Mutating a minibinder against the PX domain of sorting nexin-18

The target is the PX domain of mouse sorting nexin-18: FQCTIDDPTKQTKFKGMKSYISYKLVPTHTQVPVHRRYKHFDWLYARLAEKFPVISVPHLPEKQATGRFEEDFISKRRKGLIWWMNHMASHPVLAQCDVFQHFLTCPSSTD

The starting minibinder is: NALERAQRRYRAMMRRKRRVRRRLRRKRANAQSAEDEEIIDELEDELFKIEMLLADMRQDMRYLRALQNQ

Backbone model:
Amino acid sequence: FQCTIDDPTKQTKFKGMKSYISYKLVPTHTQVPVHRRYKHFDWLYARLAEKFPVISVPHLPEKQATGRFEEDFISKRRKGLIWWMNHMASHPVLAQCDVFQHFLTCPSSTD
Amino acid sequence: NALERAQRRYRAMMRRKRRVRRRLRRKRANAQSAEDEEIIDELEDELFKIEMLLADMRQDMRYLRALQNQ
Repeated sequence: FQCTIDDPTKQTKFKGMKSYISYKLVPTHTQVPVHRRYKHFDWLYARLAEKFPVISVPHLPEKQATGRFEEDFISKRRKGLIWWMNHMASHPVLAQCDVFQHFLTCPSSTD
Repeated sequence: NALERAQRRYRAMMRRKRRVRRRLRRKRANAQSAEDEEIIDELEDELFKIEMLLADMRQDMRYLRALQNQ
């Protein structure tokens, strides 16, 4: 299957003191959108790397402490996440993993 | 045996999930400050991590059950 990642949206919490980017994921096999932020991909990566130590799980786009809300950075990260997601989705073992499928279908915590 | 141990771990994690969901529900209903919103964020993070662990545990139990049926 494949997954689209669109609509990077800045979300603010704590009256603007804390912000993050939310991404909209739509897997082709469910057609149901979910919303994820970068930390969710990071937790998924860590879980998969621990579960499958002999598989070379591709690295996520790099973390960046500054300029996280610049349009160029957001666009570059979105493209890196698309590349990462579709490589994971095409992998015969990783694509069938329940942790990965749950990540794609679980209701978003950003609701 | 291995299946029974896995089932006990799963049930313990389900109890933790229910506690976190209850705390989250209460905090959402009573949220009045930025500190409350930070607590909500932490509980949502914890719940997301618990759900991923539960998915992993369910897959493991399916595998162990299949071995028992061979």

All structures and outcomes here come from computational predictions of the interface, and none has been confirmed by experiment.

The first mutant, Met52→Leu in the binder's second helix, scores above the starting design. Methionine lies against the target's Trp43, Leu44 and Val99, whereas leucine meets its His102 and Phe103, and binder Glu51 gains a contact with target Cys106. The shorter, branched side chain probably fits this largely hydrophobic surface better. Leu52 is carried forward.

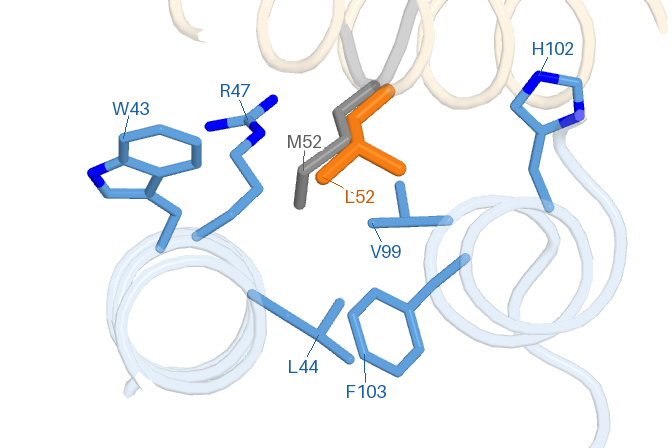
Met52→Leu, with the old side chain in gray, the new one in orange, and target residues including Trp43, His102 and Phe103 in blue. Only one of the repeated predictions is pictured each time, with dashes for its possible hydrogen bonds; the description keeps to bonds found in a majority of the models.

With Asp56→Phe, one turn along the helix, the modelled interface deteriorates relative to the best design so far. Aspartate forms salt bridges with the target's Arg47 and Lys51. Phenylalanine still touches target Lys51 and Val99 but cannot form a salt bridge, which likely explains the drop.

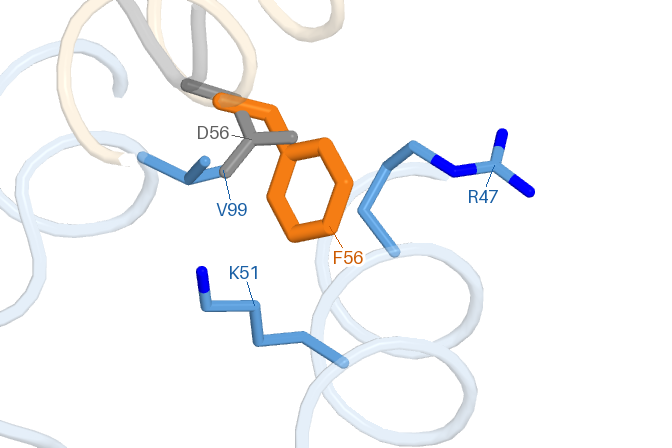
Asp56→Phe beside target Arg47, Lys51 and Val99.

Leu52→Ile scores below the best design so far. Isoleucine keeps the contacts with target His102 and Phe103 and adds Trp43 and Cys106, but the binder shifts. Its Asp56 loses the salt bridge to target Lys51, and both Asp56 and Asp60 end up near the target's negatively charged Asp98. The added packing seems not to repay the poorer arrangement of charges.

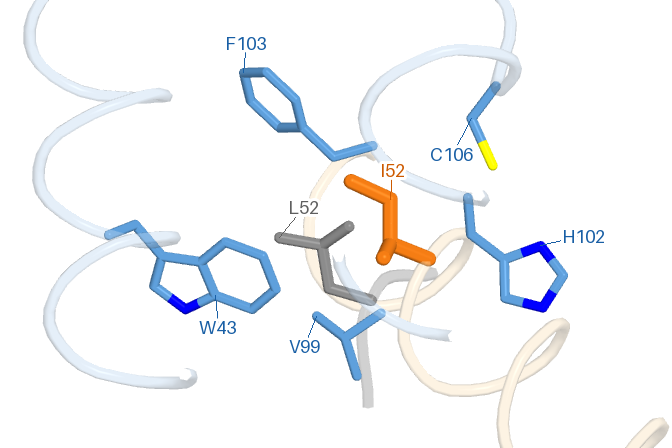
Leu52→Ile with target Trp43, His102, Phe103 and Cys106.

The neighboring mutation Glu51→Gln also lowers the score. Both side chains rest against target Cys106, so the contacts do not explain why the charged one is preferred.

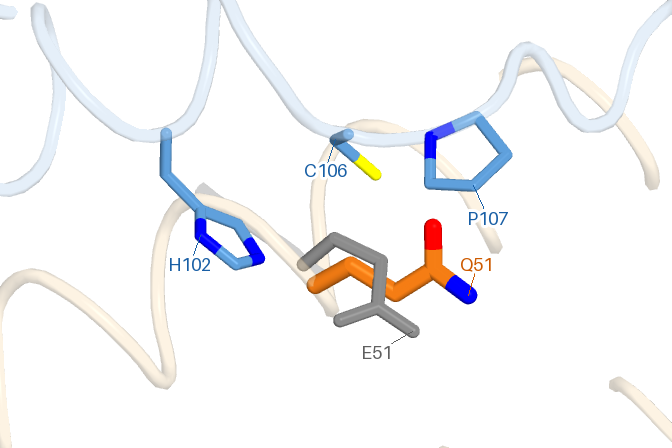
Glu51→Gln near target His102, Cys106 and Pro107.

Gln59→Arg, farther along the second helix, makes the modelled interface deteriorate sharply. Glutamine lies against target Asp98 and forms a hydrogen bond to its backbone. Arginine might look like a natural partner for an aspartate, yet the mutant cannot be placed on the target with confidence. The backbone hydrogen bond may depend on glutamine's particular reach and amide group.

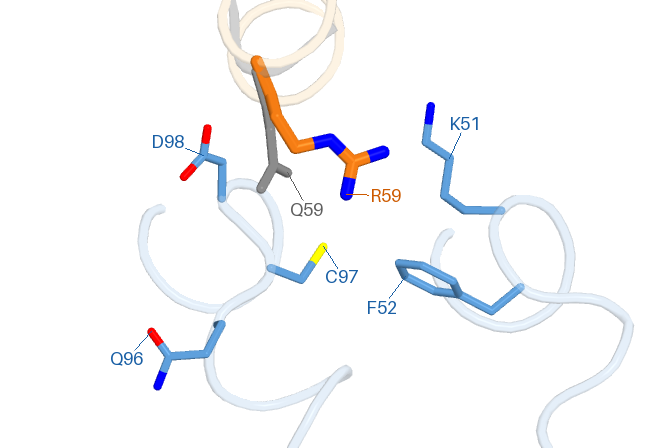
Gln59→Arg with target Lys51, Gln96, Cys97 and Asp98.

The Phe48→Val mutant scores far below the best design so far. In the middle of the binding helix, the phenylalanine ring sits among the target's Arg36, His40, Trp43 and Phe103. With valine, no reliable binding arrangement is predicted, presumably in part because so small a side chain cannot fill this aromatic site.

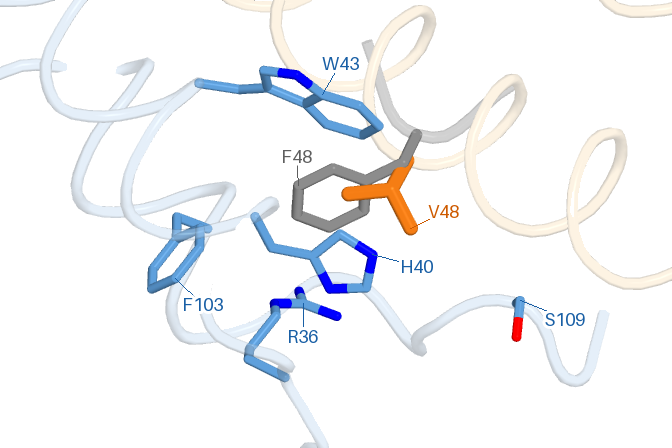
Phe48→Val among target Arg36, His40, Trp43 and Phe103.

Leu52→Tyr brings a large deterioration. Leucine fits against target His102 and Phe103, while tyrosine leaves the binder's position uncertain. A bulky ring with a polar hydroxyl may be more than the site can accommodate. Since methionine and isoleucine also trail leucine, shape appears to matter here as well as hydrophobicity.

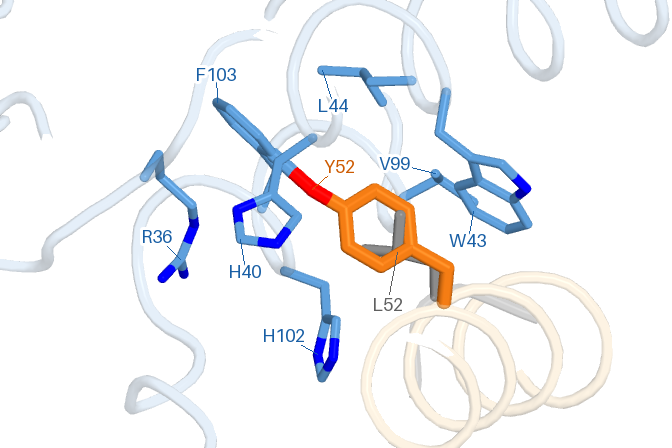
Leu52→Tyr with target residues including Trp43, Val99, His102 and Phe103.

With Gln59→Val, the score falls far below that of the best design so far. Valine's side chain cannot make glutamine's hydrogen bond to the backbone of target Asp98, and the prediction settles on no dependable complex. A long cation and a small hydrophobe both fare badly, which suggests a specific role for the amide.

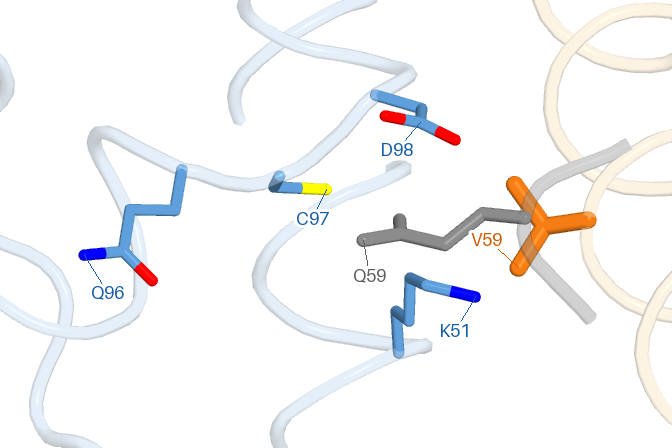
Gln59→Val near target Gln96, Cys97 and Asp98.

Phe48→Ala scores below the best design so far. A methyl group replaces the ring that lies against target Arg36, His40, Trp43 and Phe103, and the binder's placement again becomes doubtful. This supports the need for a large side chain, although the contacts do not say why alanine costs less than valine.

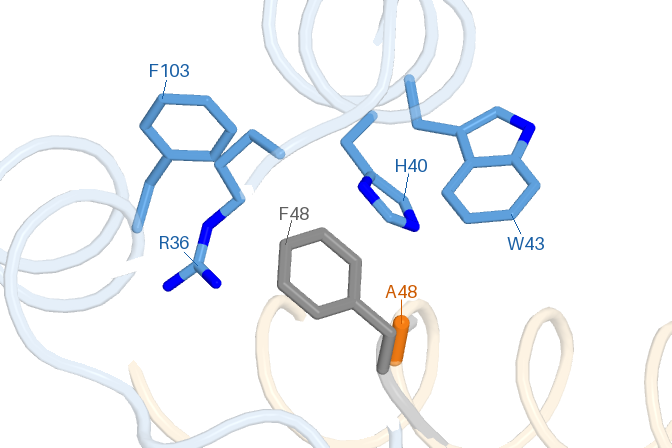
Phe48→Ala laid onto the earlier design's pose, with target Arg36, His40, Trp43 and Phe103.

Arg28→Ser, in the binder's first helix, leaves the score essentially unchanged. Arginine only grazes target Ser109, and serine makes no consistent contact, so this position probably contributes little to the interface. The mutation is not kept.

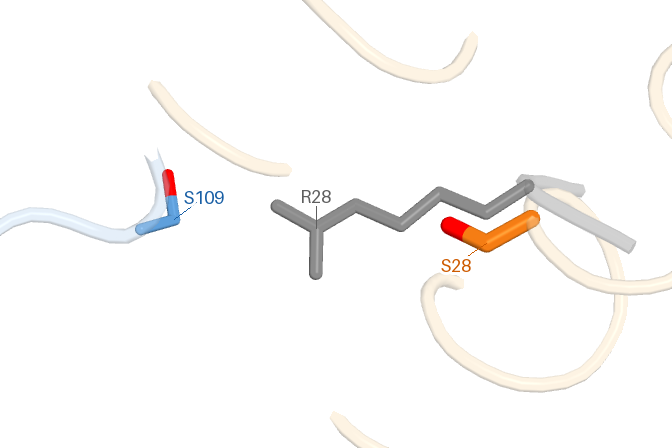
Arg28→Ser beside target Ser109.

Back in the second helix, Asp45→Asn causes the modelled interface to deteriorate. Aspartate touches target Trp43 and makes a salt bridge with target Lys39. Asparagine, similar in size but neutral, retains only the tryptophan contact, which points to the negative charge as the useful feature.

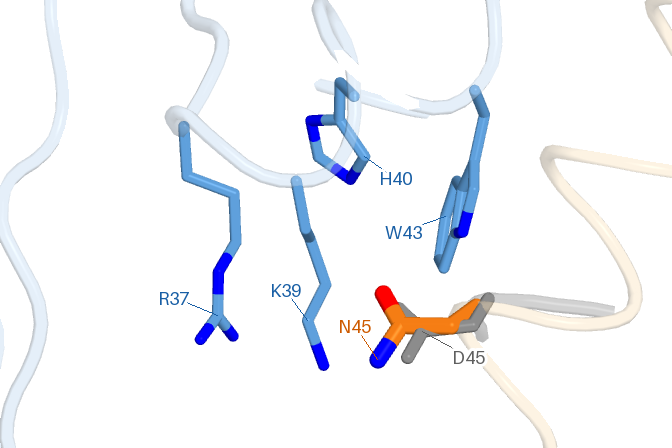
Asp45→Asn with target Arg37, Lys39, His40 and Trp43.

One turn away, Lys49→Gln scores far below the best design so far. Lysine lies against target Trp43, and the glutamine mutant yields no trustworthy placement. Lysine's long aliphatic stem and positive tip both suit an aromatic ring, and losing either could account for the result.

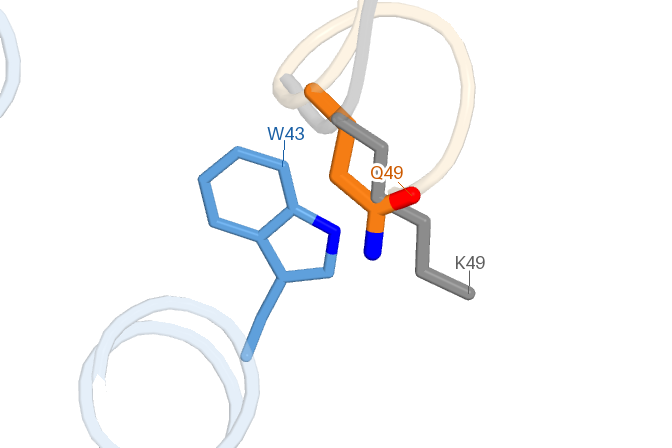
Lys49→Gln next to target Trp43.

With Ala34→Ile, near the start of the second helix, the modelled interface improves. Alanine touches target Met17 in the best design so far, and isoleucine does too, plausibly covering it with more hydrophobic surface. Binder Asp41 also gains a contact with target Phe14 while giving up a salt bridge to target Arg37. Ile34 is carried forward alongside Leu52.

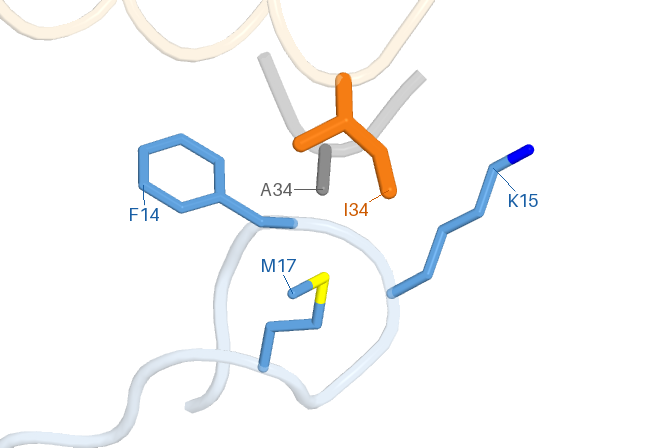
Ala34→Ile near target Phe14, Lys15 and Met17.

Asp56→Phe, now made in the design containing Ile34, scores far below that design. Aspartate here contacts target Val99 and forms a salt bridge with target Lys51, whereas with phenylalanine the predicted complex is unreliable. A loss in both backgrounds strengthens the inference that this position needs its negative charge.

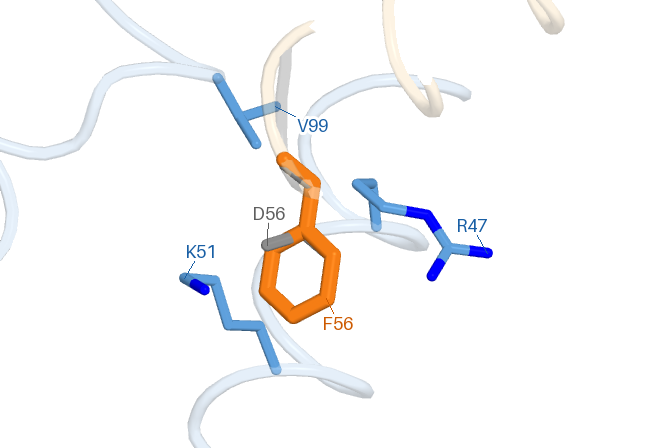
Asp56→Phe superimposed on the earlier design's pose, with target Arg47, Lys51 and Val99.

Arg62→Gln, toward the end of the second helix, makes the modelled interface deteriorate greatly. Arginine forms a salt bridge with target Asp98. Neutral glutamine cannot, and the binder is no longer placed with confidence, suggesting that this charge pair anchors the end of the helix.

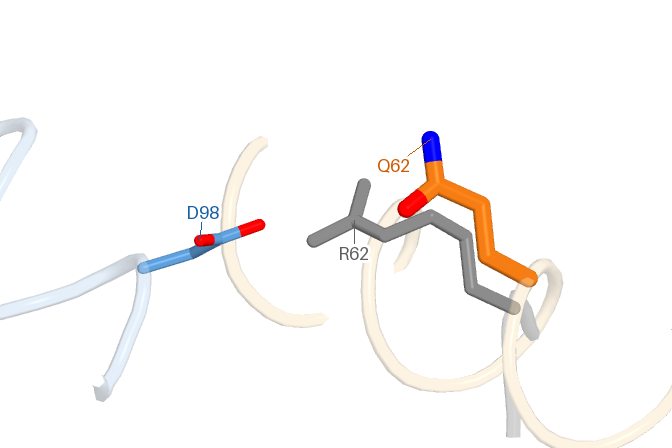
Arg62→Gln beside target Asp98.

Leu53→Asp, in the middle of the second helix, scores far above the best design so far. Leucine merely rests against target Arg47, while aspartate forms a salt bridge with it. Binder Lys49 and Leu52 also come into contact with that arginine. Farther away, binder Asp41 gains packing against target Lys13, and binder Glu44 loses its salt bridge to that lysine. Giving target Arg47 an oppositely charged partner is the likeliest source of the gain, and binder Asp53 is kept.

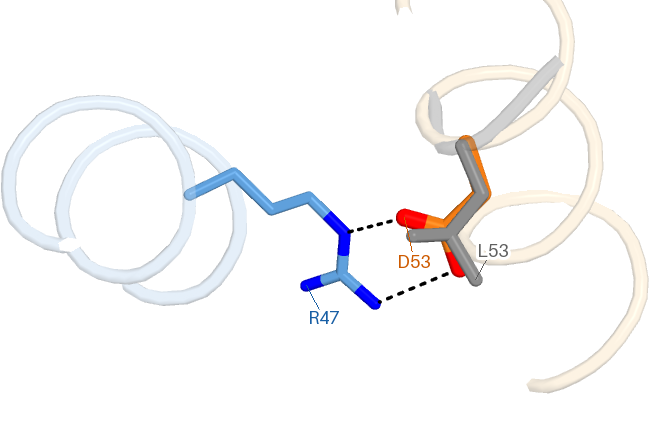
Leu53→Asp beside target Arg47.

The best design overall combines Ala34→Ile, Met52→Leu and Leu53→Asp. It scores far above the start and has a confidently predicted interface. Its sequence is: NALERAQRRYRAMMRRKRRVRRRLRRKRANAQSIEDEEIIDELEDELFKIELDLADMRQDMRYLRALQNQ

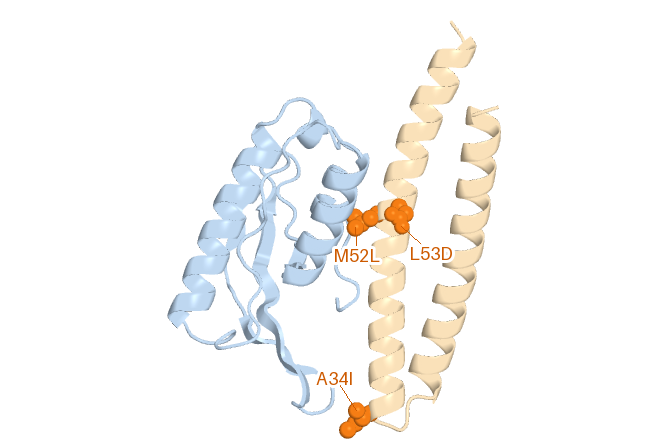
The final complex, with the target in pale blue, the binder in pale orange and the side chains that differ from the start as orange spheres.

The predictions favor a binder that presents one helix with a hydrophobic center. A large aromatic at binder position 48 sits among target Arg36, His40, Trp43 and Phe103. Leucine suits position 52, where in the final complex it meets target Trp43, Arg47, Val99 and Phe103. Lysine at 49 lies against target Trp43 and Arg47, and isoleucine at 34 covers target Phe14 and Met17.

Around this center, the predictions favor complementary polar groups: aspartates at binder positions 45, 53 and 56 for target Lys39, Arg47 and Lys51, and glutamine at 59 and arginine at 62 for the backbone and side chain of target Asp98. They disfavor shrinking binder Phe48, putting isoleucine or tyrosine at 52, replacing Gln59 with arginine or valine, and removing the charge at 45, 49, 51, 56 or 62.